A binder for general odorant-binding protein 99a from Sciaroidea faces a mixed chemical problem. The site is largely helical and offers aliphatic and aromatic side chains interspersed with amides and charges. A helical minibinder must cover the greasy surface without leaving polar groups buried and unpaired. The structures here are computed, and every effect on binding comes from a calculation rather than an experiment.

Target sequence: MKYFIFTVLLAAMVYTDHDHWQIQTAENLQSYREVCVAEHGITPEQIAKYKSWNFPDDDKTHSYINCIFKKMGLFDDATGFNVDHLVLQLGQNQNKDEVKAKIEKCAEKNENNDSPAVWTYRGMKCFIGENLPLVQTSLKKSS

Starting binder: QEEEEEEEEEERRREEERLAQAARILATIAYMLMGPDEDEDEEDEEEEIERMARRLMEMARRAQQ

Backbone model:
């Protein structure tokens, strides 16, 4: 009986400490973008590239993406991508099992021991590549 | 012949559903990193993401034609 009560109390305390996350809103995202742009010196020219789906393989872009993902609670520098949070945030109004499968395919472990910024960037590029096949196909057909 | 046409239509429908899902995921990522396409006072994040996803779908359909 004592062990059961003690275990339940510990689980409740851990759960309360670790699960304060909620789906991030437009107001949250606007604030995070402003902060991360300022912290990493992102220029309007770089933002224009991102809006055309061009995320260059450079340090500033890596750091910006890492900053956004961390502020949203989707990535942690020590543990990597938070699949549960990603599914909730990206899978709104969609089949969560199907979204989870796509996310798990791309939520890489840090096998190469890359910096957290590079690690985040690789996962983000994978998310794009898994979900933008028609753009790749259209580039080939435009010949 | 009628069965083949129904199978082809159902397969097109399922493919469009997969594309719509992919477009929503991409639109959400774009919204996270770049914000809305316009600086309007659109308070509904989901409505903006749906608009962005519809635009991606239209680009993809034009590219296939």
């Amino acid at each position: 009986m004592k062990y059961f009560i003690f275990t339940v109390l510990l689980a409740a305390m851990v759960y309360t400490d670790h699960d304060h996350w909620q789906i991030q809103t437009a107001e949250n995202l606007q604030s995070y973008r402003e902060v991360c742009v300022a912290e990493h010196g992102i220029t309007p020219e770089q933002i224009a590239k991102y809006k055309s789906w061009n995320f260059p393989d450079d340090d500033k872009t890596h750091s910006y993406i890492n900053c956004i993902f961390k502020k949203m609670g989707l990535f942690d520098d020590a543990t990597g991508f938070n699949v549960d949070h990603l599914v909730l945030q990206l899978g709104q109004n969609q089949n969560k099992d199907e979204v989870k499968a796509k996310i798990e395919k791309c939520a890489e472990k840090n096998e190469n021991n890359d910096s957290p910024a590079v690690w985040t960037y690789r996962g983000m590029k994978c998310f794009i590549g898994e979900n933008l096949p028609l753009v790749q196909t259209s580039l080939k057909k435009s010949s | 012949q009628e069965e083949e046409e129904e199978e082809e239509e159902e397969e097109r429908r399922r493919e469009e559903e997969r594309l719509a899902q992919a477009a929503r995921i991409l639109a959400t990522i774009a919204y996270m990193l770049m914000g809305p396409d316009e600086d309007e006072d659109e308070e509904d994040e989901e409505e903006e993401i749906e608009r962005m996803a519809r635009r991606l779908m239209e680009m993809a359909r034009r590219a296939q034609q």

Edits always refer to the binder. Each variant is built from and compared with the reference, the best design so far, which is initially the starting binder.

Q21R+I25A lowers predicted affinity and is discarded. In the reference, Q21 hydrogen-bonds to target E98 and K102, while I25 rests against target L90, V99 and N131. Alanine would cover less of that surface, but the variant cannot be placed reliably, so its contacts are unknown.

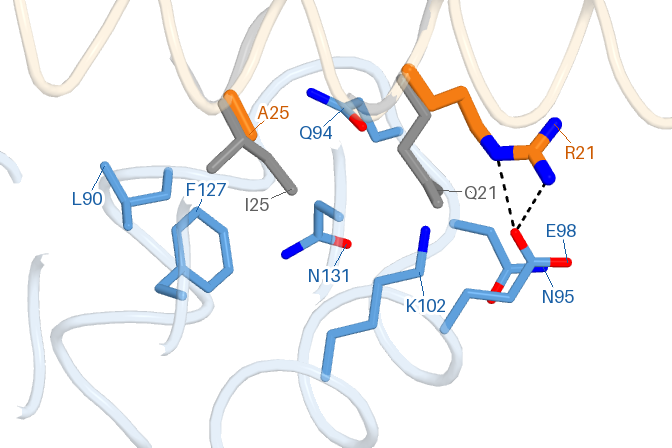
Q21R+I25A near target L90, E98, K102 and N131, with old side chains gray, new ones orange and target residues blue. These views use one predicted model apiece and draw its polar contacts as dashes; the description keeps to bonds found in a majority of the models.

I29A+E46Y is predicted to bind more weakly and is dropped. I29 lies against target L90 and F127, whereas E46 only grazes target N93. Lost hydrophobic bulk at 29 is a plausible cause, although the variant's position is too uncertain to confirm it.

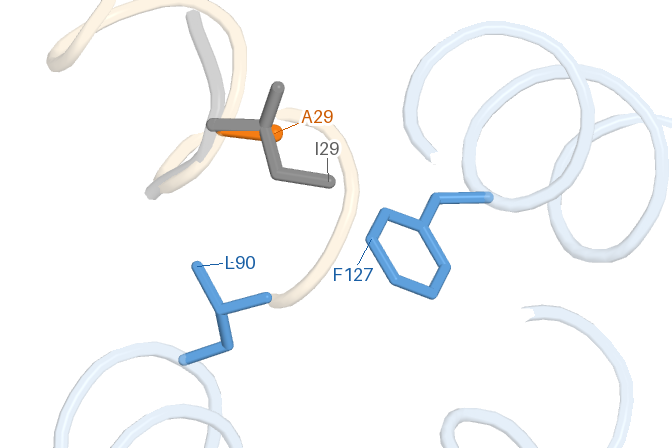
I29A beside target L90 and F127.

With I25H+G35A+E46L, predicted affinity decreases, and the reference stands. Histidine brings a rigid, polar ring to the space by target L90 and V99, and alanine restricts a loop glycine near target R33. Either could matter, but again no dependable complex emerges.

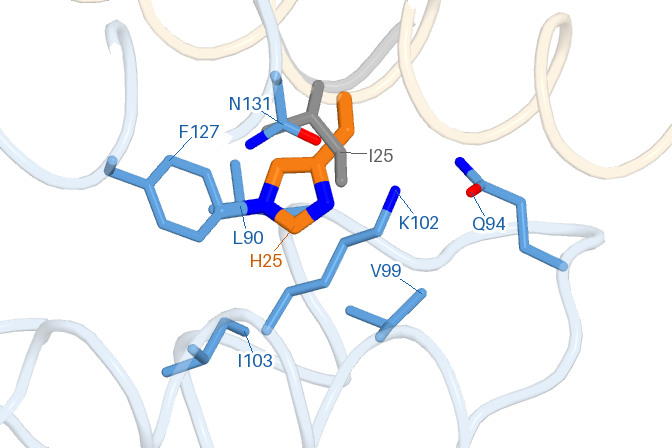
I25H among target L90, V99, F127 and N131.

L19M+M32K+L56F has lower predicted affinity and is set aside. L19 has no steady partner, L56 touches target W53, and M32 nestles among target L29, F69, M72 and L74. Burying a lysine there would probably be costly, though the variant's binding mode is unresolved.

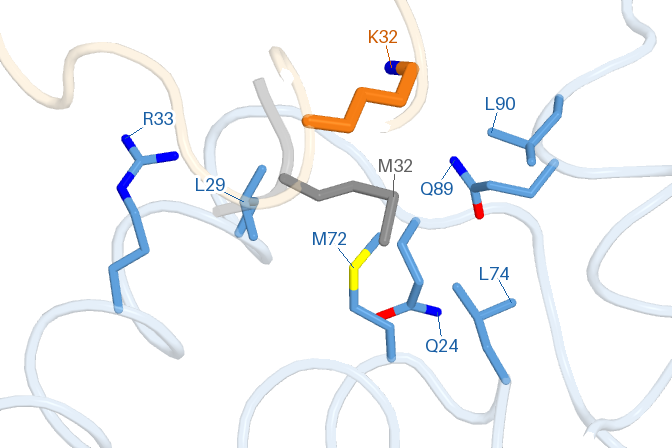
M32K near target L29, M72 and L74.

M34A+E45D increases predicted affinity and becomes the reference. A34 keeps methionine's contact with target K51 and adds target Y50. D45 still touches target A26 but loses the hydrogen bond to its backbone. The binder's backbone gains hydrogen bonds to target W53 and R33, suggesting that a small residue at 34 lets the first helix seat differently.

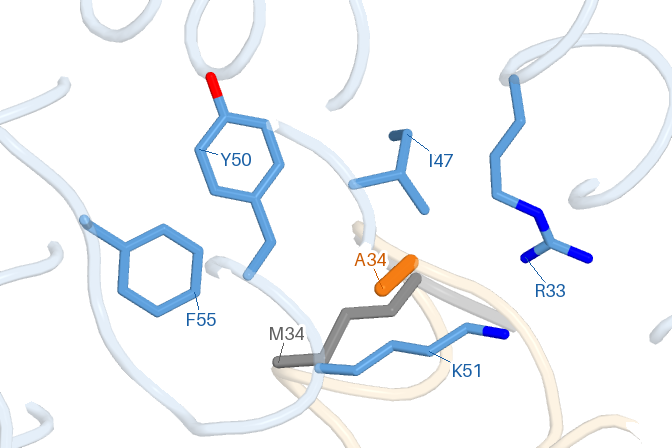
M34A beside target Y50 and K51.

For L33D+A60Y+A63L, predicted affinity is far lower, so nothing is kept. L33 fills a hydrophobic pocket formed by target F55, Y64, I65 and I68, while neither alanine has a stable contact. A carboxylate stripped of water in that pocket is the likeliest culprit, but this is inference, as the variant has no trustworthy placement.

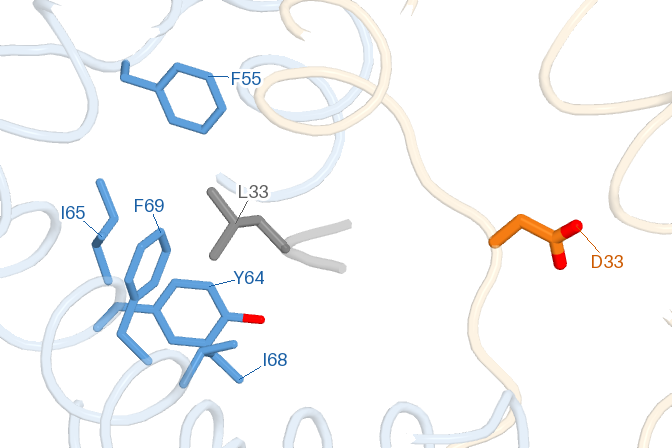
L33D, with the variant laid onto the earlier design's pose, among target F55, Y64, I65, I68 and F69.

L19A+Q21R+L56I is predicted to bind more tightly and is carried forward. R21 exchanges glutamine's hydrogen bonds to target E98 and K102 for a salt bridge with E98 and a backbone hydrogen bond with target Q94. A19 skims target L134, V135 and S138, and I56 stays on target W53. Q21R also appeared in the first variant, which casts suspicion on its partner there, I25A, although the background differs.

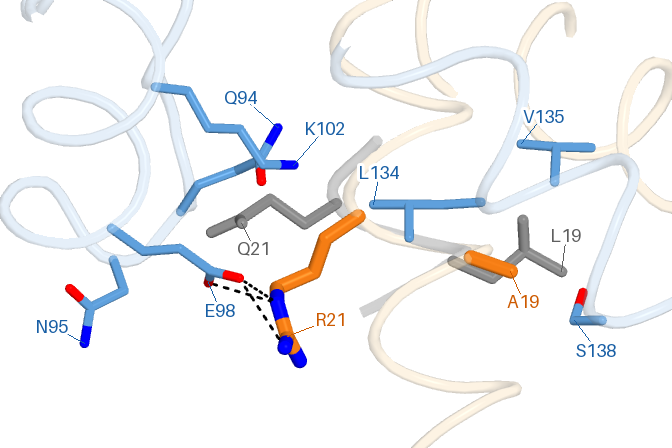
Q21R and L19A near target Q94, E98, L134, V135 and S138.

E15H+R18E+Q64L leaves predicted affinity about the same and is not adopted. H15 shifts from target S138 to K141 and S142. L64 gives up a hydrogen bond to the backbone of target S138 but touches target K140 as well as L139. Position 18 trades a faint contact with target L134 for another with S138.

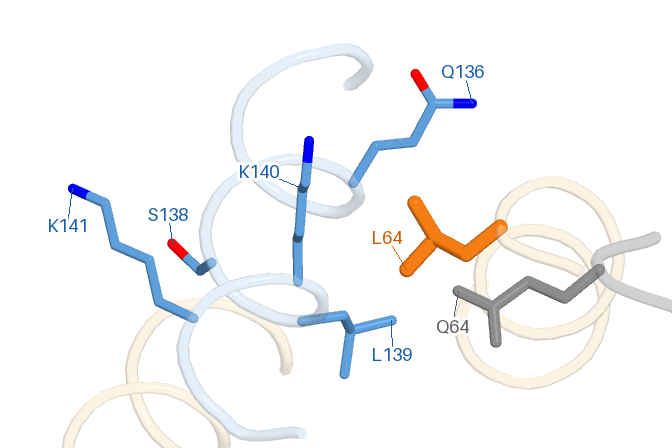
Q64L beside target S138, L139 and K140.

With E16L+I29L, predicted affinity is essentially unchanged, and the reference stays. L16 brushes target L139 and S142, while position 29 moves from target I128 to L90 and M124. One hydrophobic contact surface seems to substitute for another.

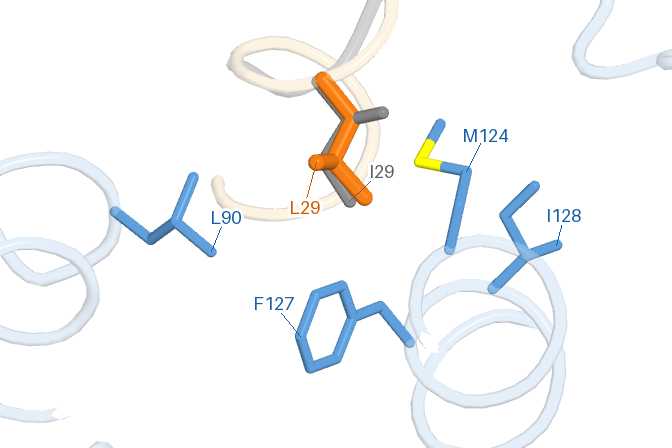
I29L among target L90, M124 and I128.

A19E+A23Q+A34L decreases predicted affinity and is rejected. E19 forms a salt bridge with target K141, Q23 remains marginal at target V135, and L34 reaches target F55. However, R21 loses its salt bridge and binder L26 its backbone hydrogen bond to target W53. The larger side chains may displace the helix, so new contacts come at the expense of old ones.

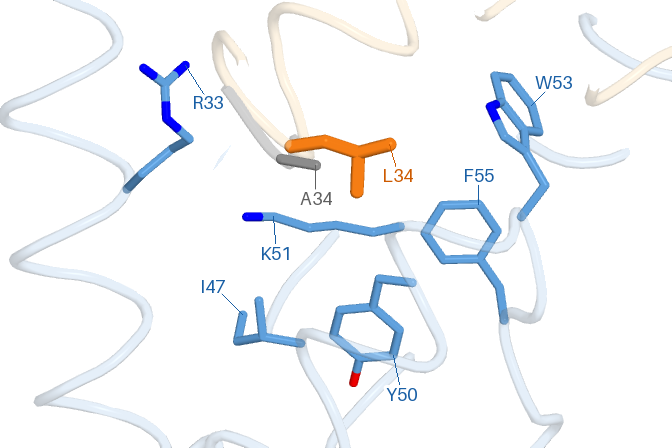
A34L beside target Y50, K51 and F55.

A19L+L26M+I56V is predicted to bind more weakly and goes no further. M26 adds target V135 to leucine's partners, and V56 retains target W53. L19 only skirts target N131, while binder A22 loses target N131 and L134. Extra bulk at 19 or 26 may push this stretch away from the target.

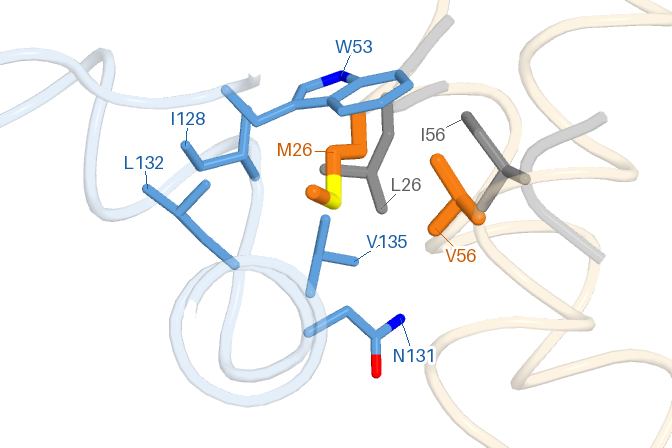
L26M and I56V near target W53, I128, L132 and V135.

E15H+Q64L gives higher predicted affinity and takes over as the reference. H15 again meets target K141 and S142, and L64 lies against target L139 and the lysine K140, whose long carbon chain can suit a leucine. Binder A19 and M57 also gain L139. Only R18E separates this from the earlier neutral variant, so that charge reversal apparently cancelled the benefit, for reasons its faint contacts do not explain.

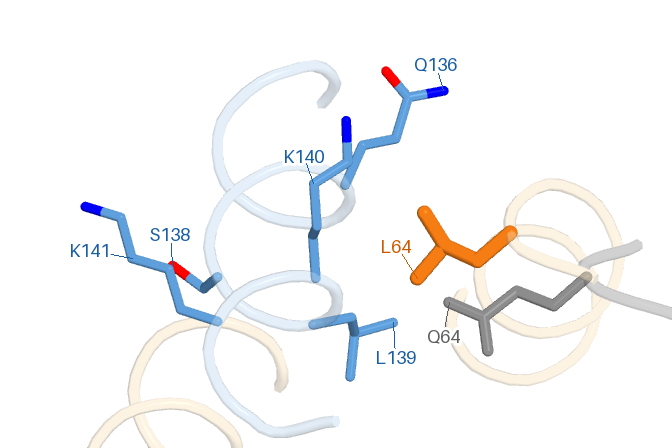
Q64L near target Q136, L139 and K140.

R24M+A34V sharply decreases predicted affinity and is discarded. Position 24 makes only glancing contact with target Q94 as methionine, and with Q92 through Q94 as arginine. V34 keeps target Y50 and K51, but neighbouring L33 loses target M124. Branched valine may crowd the helix end, though the contacts hardly account for so large a drop.

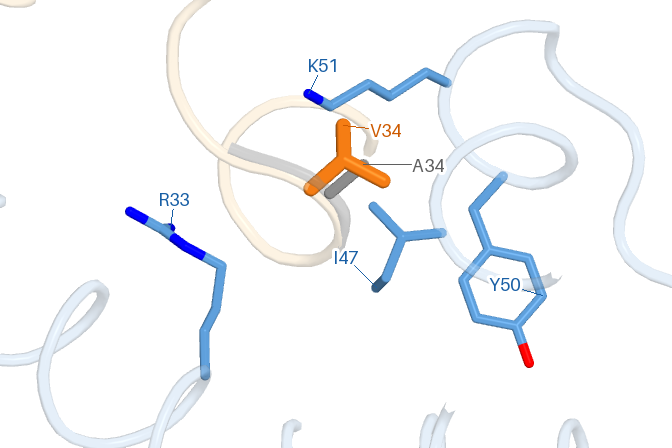
A34V beside target Y50 and K51.

H15Q+D45Y makes little difference to predicted affinity and is left behind. Q15 lets go of target K141 and S142 and just reaches S138, while Y45 touches target A26 as aspartate did. Either these peripheral contacts count for little or the edits offset each other.

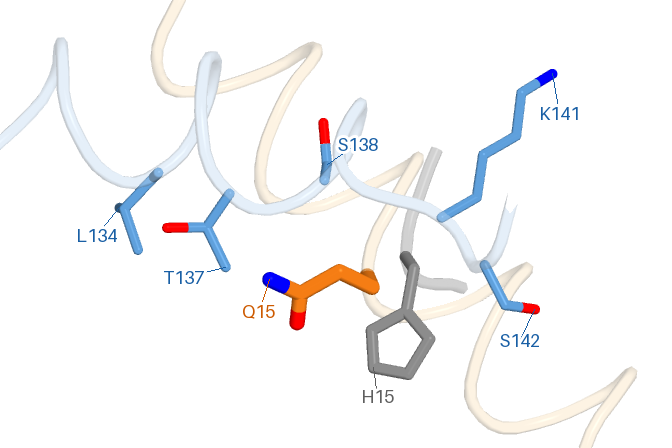
H15Q near target S138, K141 and S142.

Predicted affinity increases with I25Q+L26V, the new reference. In the previous one, I25 rested only on target N131. Q25 adds target F127 and hydrogen-bonds to target Q94 and the backbone of L90, while V26 keeps target W53, I128, N131 and L132. A flexible amide may find polar partners that alanine cannot and rigid histidine might miss, though the two edits are not tested separately.

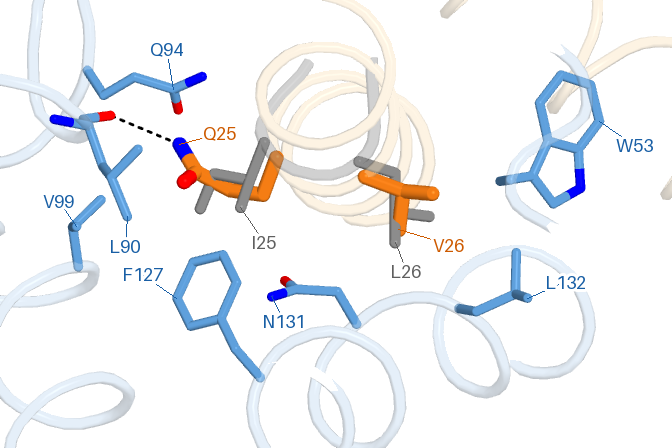
L26V and I25Q among target W53, L90, Q94, F127 and N131.

E16L+I29L+D45M is predicted to bind more tightly and is retained. L29 exchanges target F55 and L90 for F69, keeping M124, F127 and I128. L16 lightly meets target L139 and S142, and M45 stays on target A26. The first two edits were neutral earlier, so the gain may reflect either methionine's better match to a nonpolar neighbour or the altered background.

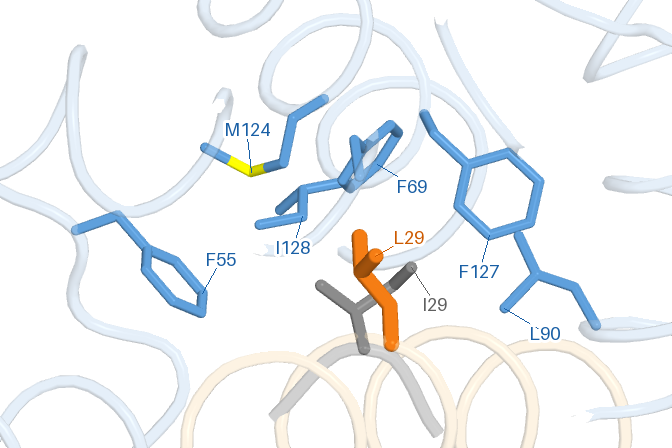
I29L among target F69, M124, F127 and I128.

This variant is the best overall, with a confidently modelled interface and far higher predicted affinity than the start.

Final binder: QEEEEEEEEEERRRHLERAARAARQVATLAYMLAGPDEDEDEEDMEEEIERMARRIMEMARRALQ

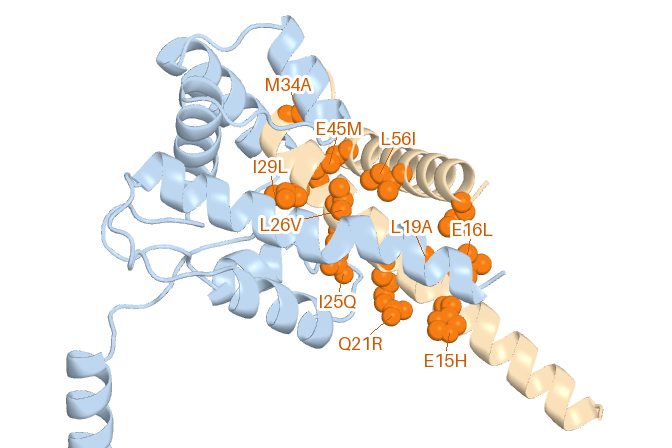
The final complex, with the target pale blue, the binder pale orange and side chains that differ from the start as orange spheres.

The predictions favor a hydrophobic core on the binder's first helix: valine at 26 against target W53 and L132, leucine at 29 against target F69 and F127, methionine at 32 by target M72 and L74, and leucine at 33 in the pocket of target F55, I65 and I68. Beside this core, they favor arginine at 21 for target E98 and glutamine at 25, which in the final model hydrogen-bonds to target K102 and N131. The second helix contributes nonpolar side chains, with 45 on target A26, 56 on target W53 and 64 on target L139.

Alanine appears to suit 19 and 34, and arginine is worth keeping at 18. The changes to avoid are charges at 32 or 33, alanine at 25 or 29, and added bulk at 19 or 34. Since these edits all came in combinations, each is a tendency in the predictions rather than a measured rule.